# Substitutions in a minibinder for a cupin domain-containing protein

The target is a cupin domain-containing protein from the Terrabacteria group.

Target sequence: MADSVTNQTLYDLTFAESQTERDRRANAKNLIGREDCEPELNRMGTMRWYLHPHLETPSTRALYFHELEVPQGSNSGKLYCQGGIIHFVMAGSGHTVLDGRAHEWEEGDVIAIPIREAGVTYQHFNTGVGPTRMLVCWANLDSAISPEGGVAMEVLEPCPEWQAEHG

Starting binder sequence: GESGMEKFLKQFPLYDQLFLAKIIKSELKEDLKEAKKNNDEERIKIAEAQIEEVDRILKKLEEIHRDIMFGR

Predicted complex (target, then binder):
Amino acid sequence: MADSVTNQTLYDLTFAESQTERDRRANAKNLIGREDCEPELNRMGTMRWYLHPHLETPSTRALYFHELEVPQGSNSGKLYCQGGIIHFVMAGSGHTVLDGRAHEWEEGDVIAIPIREAGVTYQHFNTGVGPTRMLVCWANLDSAISPEGGVAMEVLEPCPEWQAEHG
Amino acid sequence: GESGMEKFLKQFPLYDQLFLAKIIKSELKEDLKEAKKNNDEERIKIAEAQIEEVDRILKKLEEIHRDIMFGR
Repeated sequence: MADSVTNQTLYDLTFAESQTERDRRANAKNLIGREDCEPELNRMGTMRWYLHPHLETPSTRALYFHELEVPQGSNSGKLYCQGGIIHFVMAGSGHTVLDGRAHEWEEGDVIAIPIREAGVTYQHFNTGVGPTRMLVCWANLDSAISPEGGVAMEVLEPCPEWQAEHG
Repeated sequence: GESGMEKFLKQFPLYDQLFLAKIIKSELKEDLKEAKKNNDEERIKIAEAQIEEVDRILKKLEEIHRDIMFGR
């Protein structure tokens, strides 16, 4: 059994932390179903999170991964970011305004928000019939690169459903 | 060519692609269950086609993962 002895040096702590992560991954869940994910209404829309650094059980903390649902006739929040956020349209149709230009999509399409040093702004609009559902995934770069290394994110305009509840 | 599902998965590291594809399949199974409950023939057909595609991708990813792990 490896020693989990409290270490007084940071060098020794490096090895202990590495072992802790290996142990966590060995015990992580192999499967996360949609029914295991609580829906949350936030400034971007209704989300169900599969992977997030604050979730204890998934095998990886390298990715953010969630479903985004936008009701018929509605839109997501407006997000400023430095890009690298990838969407897959599971259901529905509409368009995304990316830095002022509309890009149409439908079920089965991929929306890849480009990586831009100066950032990009995007917002999804559900112009089809029924709810739009997307899978959204991007890399957790804050822990790997730098505090200012390309993961700036700011909601510029909340989605209507959130706004209605928060005035 | 390349499906939207494959395009999406290719954006991420190979090992993560396997995990993400399994989650996508779980969502698709729920979509199929819901479509059948509602007798929505169009949604049933779509979900079944997407499940076939994700199964094809999973088989491919599992072969690639096996080759990497065992040096093939």

Every structure and binding effect described here is a computational prediction, not a measurement.

## The binder's second helix

Binder Phe19, in helix 2, packs against target Ile32 and Leu51. How would binding shift with Phe19→Arg, compared with the parent sequence (the best design so far)?

Result: It would likely weaken, so Phe19 stays. The mutant has no reliable modelled pose. A charged, flexible chain is probably a poor replacement for a ring resting on hydrophobic residues.

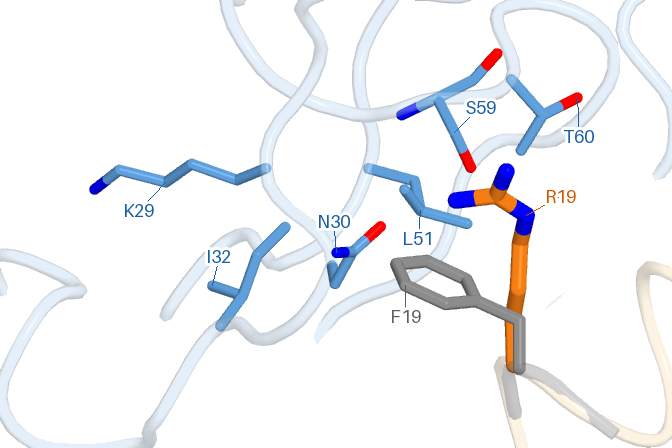
Phe19→Arg, overlaid on the parent's pose near target Ile32 and Leu51, with the old side chain gray, the new one orange and target residues blue. In every panel, a dashed line is a polar contact in that particular model; only those that persist from model to model count as bonds in the text.

Binder Glu27, in helix 2, packs against target Arg34, Tyr50 and Met90, hydrogen-bonds to Tyr50 and forms a salt bridge with Arg133, but lies near the like-charged Glu67. Is predicted binding better after Glu27→Tyr, or not?

Result: Not better; about the same, and Glu27 stays. Tyrosine gives up the original polar bonds but hydrogen-bonds to target Glu67 and adds packing there and on Leu135. Nearby contacts also rearrange, and the gains and losses seem to cancel.

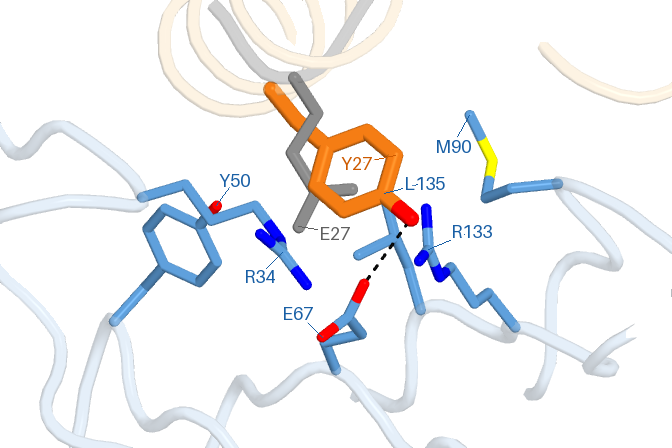
Glu27→Tyr among target Arg34, Tyr50, Glu67 and Arg133.

## The first and third helices

Binder Lys7, in helix 1, only grazes target Val110. Up, down or flat: predicted binding after Lys7→Phe?

Result: Up, by a large margin, and Phe7 enters the parent sequence. The ring packs against Val110, although binder Glu27 stops packing on target Tyr50. The gain probably comes from covering a hydrophobic strand residue that lysine hardly uses.

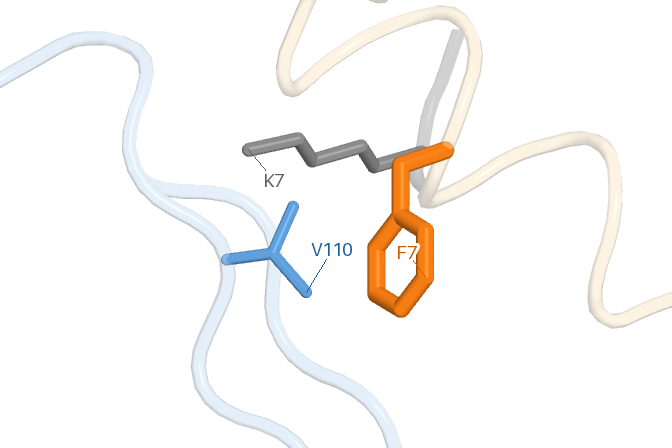
Lys7→Phe beside target Val110.

Binder Gln50, in helix 3, brushes target Met90, Glu107 and Gly108. Does Gln50→Lys make the binder less effective in the model?

Result: No, more effective, and Lys50 is carried forward. It packs against Glu107 and forms a salt bridge with it. A positive charge likely suits this acidic loop residue better than a neutral amide does.

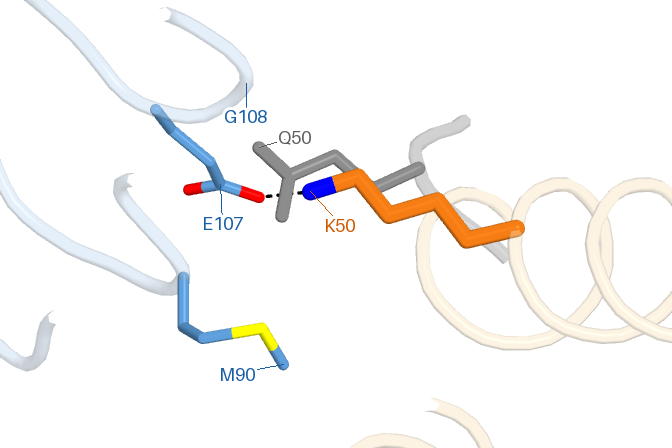
Gln50→Lys near target Met90, Glu107 and Gly108.

## Along the face of helix 2

In the current parent sequence, binder Phe19 rests on target Leu51. How would binding shift with Phe19→His?

Result: It would likely weaken sharply, and the mutant is dropped. Histidine makes only glancing contact with target Asn30, Ile32, Leu51, Ser59 and Thr60. Its smaller, more polar ring apparently cannot reproduce phenylalanine's packing.

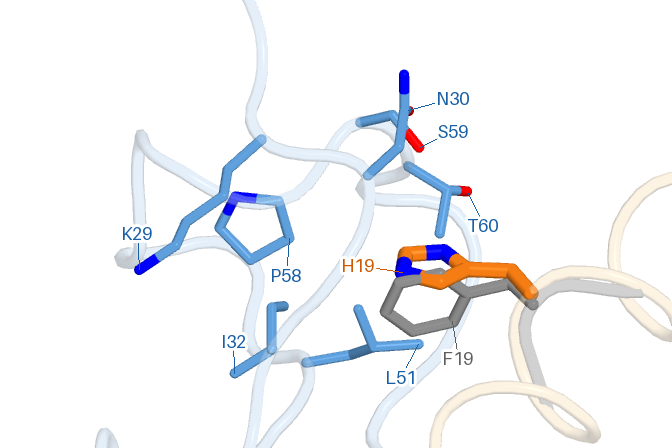
Phe19→His near target Asn30, Ile32, Leu51, Ser59 and Thr60.

Binder Ile23 packs against the target's aromatic strand residues Tyr50 and Phe65. Is predicted binding better after Ile23→Leu, or not?

Result: It is much worse, so Ile23 stays. No dependable pose emerges. Leucine is the same size but branches farther from the backbone, which may put its bulk where the target's rings leave little room.

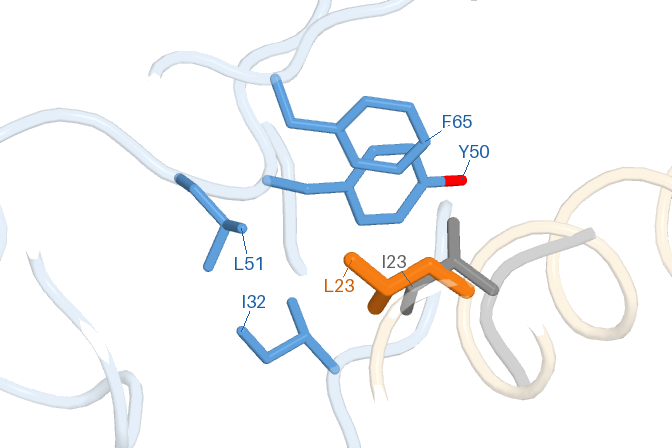
Ile23→Leu beside target Tyr50 and Phe65.

Binder Phe19 still lies against target Leu51. Up, down or flat: predicted binding after Phe19→Ala?

Result: Far down, and Phe19 is retained. The model cannot place this mutant with confidence. Together with arginine and histidine, alanine suggests that the site needs a side chain that is both large and hydrophobic.

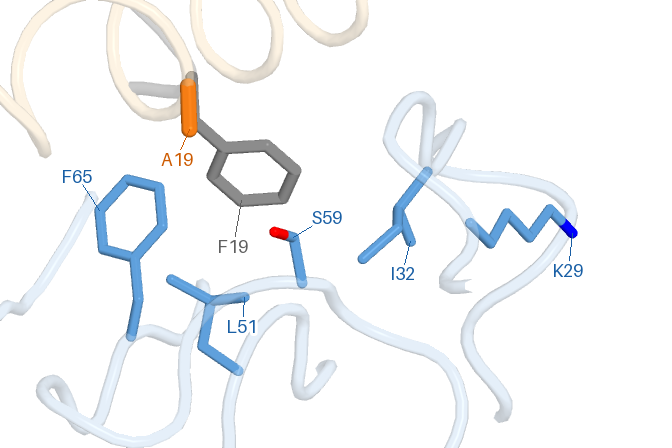
Phe19→Ala near target Ile32, Leu51 and Phe65.

Binder Glu27 packs against target Arg34 and Tyr50, hydrogen-bonds to Tyr50 and pairs with Arg133, with Glu67 close by. Does Glu27→Lys make the binder less effective in the model?

Result: Yes, far less effective, and the substitution is discarded. The pose becomes uncertain. Lysine might complement target Glu67, but it would also face Arg34 and Arg133, and that repulsion plausibly dominates.

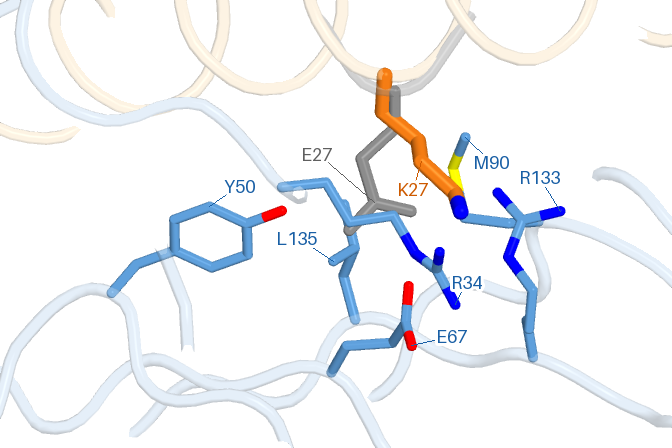
Glu27→Lys, overlaid on the parent's pose among target Arg34, Tyr50, Glu67 and Arg133.

## Around target Phe88, Glu107 and Leu63

Binder Met5, in helix 1, packs against target Phe88. How would binding shift with Met5→Trp?

Result: It would probably weaken greatly, so Met5 stays. The mutant lacks a trustworthy pose. A bulky, rigid indole may not fit where flexible methionine can bend around the target's ring.

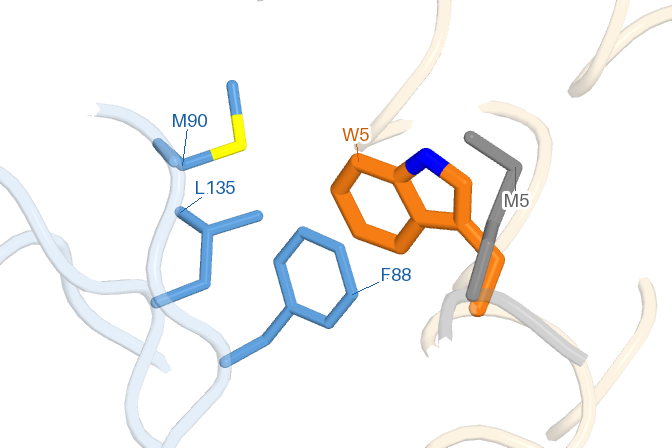
Met5→Trp near target Phe88, Met90 and Leu135.

Binder Lys50 packs against target Glu107 and forms a salt bridge with it. Is predicted binding better after Lys50→Ala, or not?

Result: It is worse, and Lys50 remains. Alanine makes no lasting contact with the target, though binder Ile24 gains packing on target Leu135. Lysine outperforms both glutamine and alanine, which supports the inference that its charge pair with Glu107 matters.

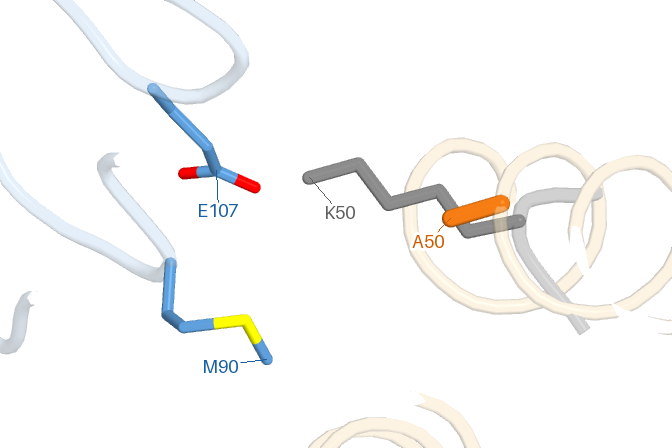
Lys50→Ala near target Met90 and Glu107.

Binder Asp16, in helix 2, packs against target Leu63 and forms a salt bridge with target Arg25. Up, down or flat: predicted binding after Asp16→Glu?

Result: Steeply down, so Asp16 is kept. No convincing pose is found. The charge is unchanged, so length is the likely problem: an extra methylene may crowd Leu63 or carry the carboxylate out of position.

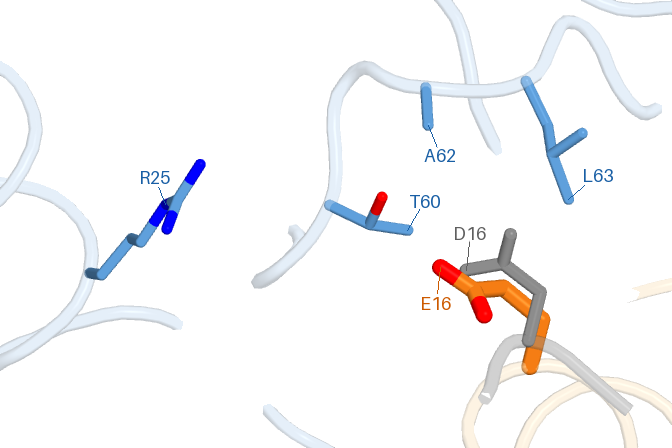
Asp16→Glu near target Arg25 and Leu63.

Binder Met5 continues to rest on target Phe88. Does Met5→Phe make the binder less effective in the model?

Result: Yes, much less effective, and the parent sequence stands. As with tryptophan, the pose is unreliable. Hydrophobicity alone seems insufficient here, and methionine's slim, flexible shape probably matters.

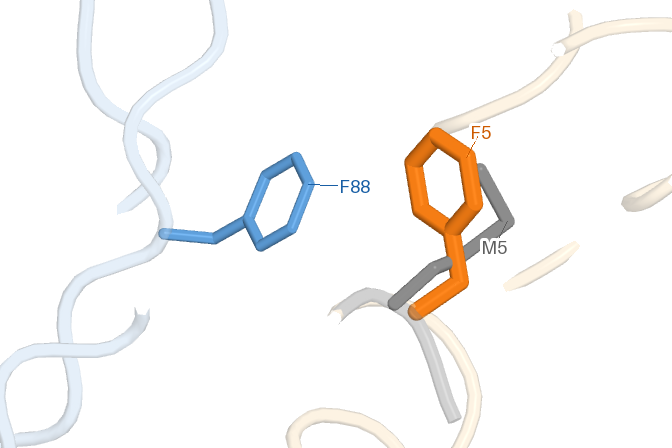
Met5→Phe beside target Phe88.

## Helix 2 and the loop before it

Binder Ile23 sits against target Tyr50 and Phe65. How would binding shift with Ile23→Val?

Result: It would probably strengthen, and Val23 joins the parent sequence. Valine packs on the same rings, and binder Phe19 gains contact with target Asn30. Unlike leucine, valine keeps isoleucine's branch next to the backbone, and its smaller size may let the helix settle more comfortably.

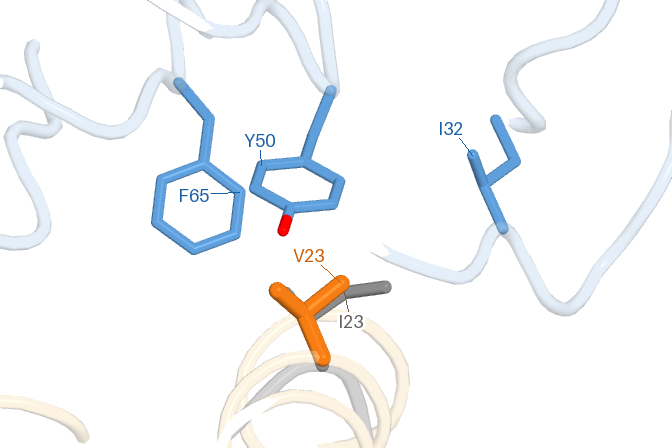
Ile23→Val near target Ile32, Tyr50 and Phe65.

Binder Glu34, in helix 2, has no persistent contact with the target. Is predicted binding better after Glu34→Lys, or not?

Result: Not better; essentially unchanged, so Glu34 stays. Lysine finds no steady partner either. This position is probably too far from the target for a charge reversal to matter.

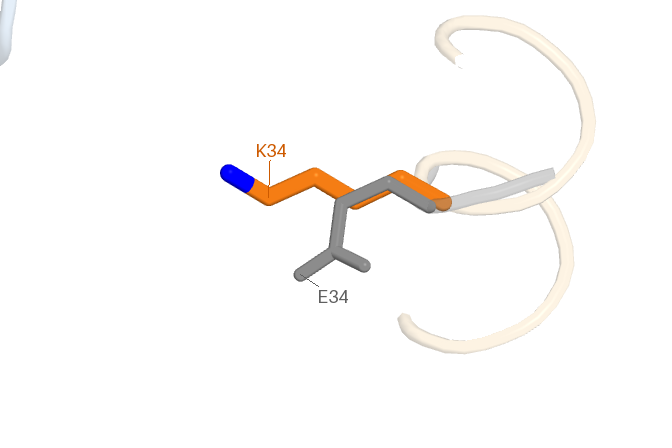
Glu34→Lys, with no target residue close enough to be drawn.

Binder Phe12, in the loop between helices 1 and 2, packs against target Ile86 and Cys137. Up, down or flat: predicted binding after Phe12→Met?

Result: Down, and Phe12 is retained. Methionine touches the same residues, while binder Phe8 gains target Leu135 and binder Phe19 loses target Asn30. These contacts do not clearly explain the decline, though a rigid ring may fill the site better than a flexible chain.

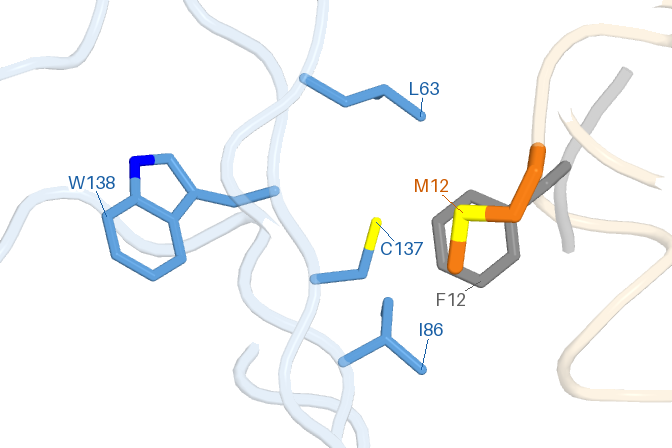
Phe12→Met beside target Ile86 and Cys137.

Binder Glu27 now packs against target Arg34, still bonding to Tyr50 and Arg133 and lying near Glu67. Does Glu27→Phe make the binder less effective in the model?

Result: Yes, less effective, so Glu27 remains. The ring packs against target Arg34, Glu67, Met90 and Arg133, but Glu27's polar bonds vanish, and binder Asp31 also loses its salt bridge to Arg133. New contacts from binder Leu20 and Ser26 apparently do not compensate. Tyrosine, which holds level in an earlier parent sequence, can hydrogen-bond to Glu67, so the missing hydroxyl may account for the difference.

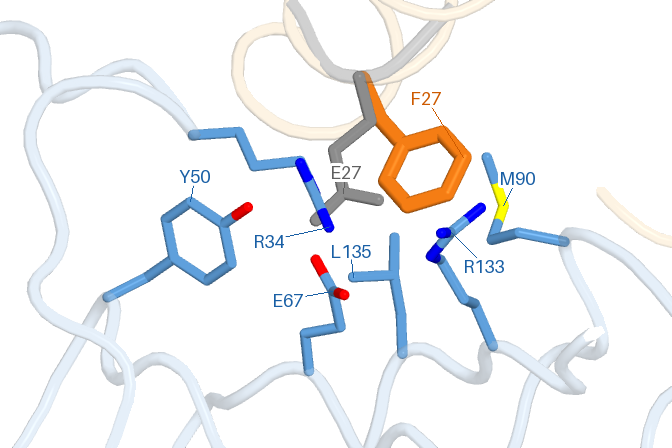
Glu27→Phe among target Arg34, Glu67, Met90 and Arg133.

Binder Leu20, in helix 2, packs against target Phe65. How would binding shift with Leu20→Ile?

Result: It would probably change little, and Leu20 stays. Isoleucine keeps the Phe65 contact, while binder Phe8 trades target Cys137 for Leu135 and binder Phe19 loses target Asn30. This site appears to tolerate either branching pattern.

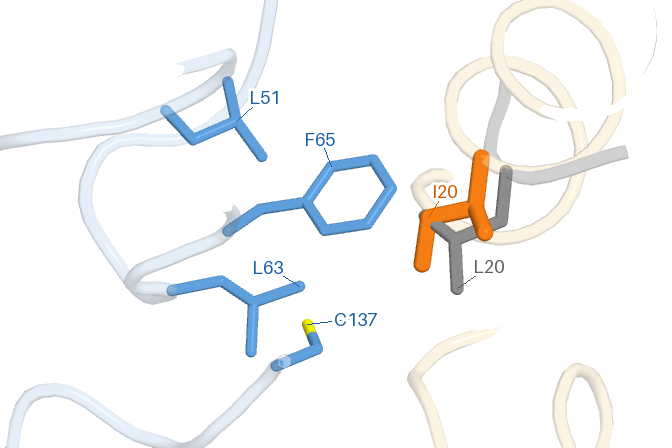
Leu20→Ile near target Leu63 and Phe65.

## The whole interface

The best design carries Lys7→Phe, Gln50→Lys and Ile23→Val. It is predicted to bind far better than the starting design, and its interface is modelled with confidence.

Final binder sequence: GESGMEFFLKQFPLYDQLFLAKVIKSELKEDLKEAKKNNDEERIKIAEAKIEEVDRILKKLEEIHRDIMFGR

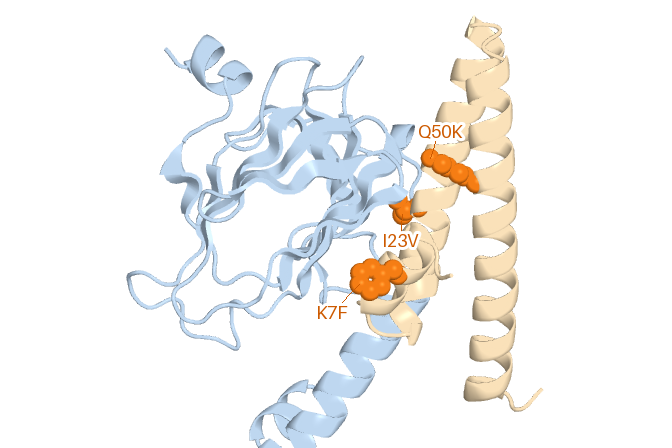
The final complex, with the target pale blue, the binder pale orange and the side chains that differ from the start shown as orange spheres.

The predictions favor a binder that covers the target's hydrophobic strands with closely fitting side chains. They favor phenylalanine at binder position 7 against Val110, at 12 against Ile86 and Cys137, and at 19 against Leu51. Flexible methionine suits position 5 beside Phe88, compact valine suits 23 between Tyr50 and Phe65, and either leucine or isoleucine serves at 20. Binder Phe8 also packs across target Ile86, His87, Phe88 and Cys137, though no mutant tests it.

Among polar contacts, the predictions favor short Asp16 near target Leu63 and Lys50 opposite target Glu107. Binder position 27 seems to need a side chain that can bond with its surroundings: glutamate to target Tyr50 and Arg133, or tyrosine to Glu67.

The predictions argue against large aromatic rings at binder position 5, methionine at 12, a longer acid at 16, small or polar residues at 19, leucine at 23, lysine or phenylalanine at 27, and loss of the positive charge at 50.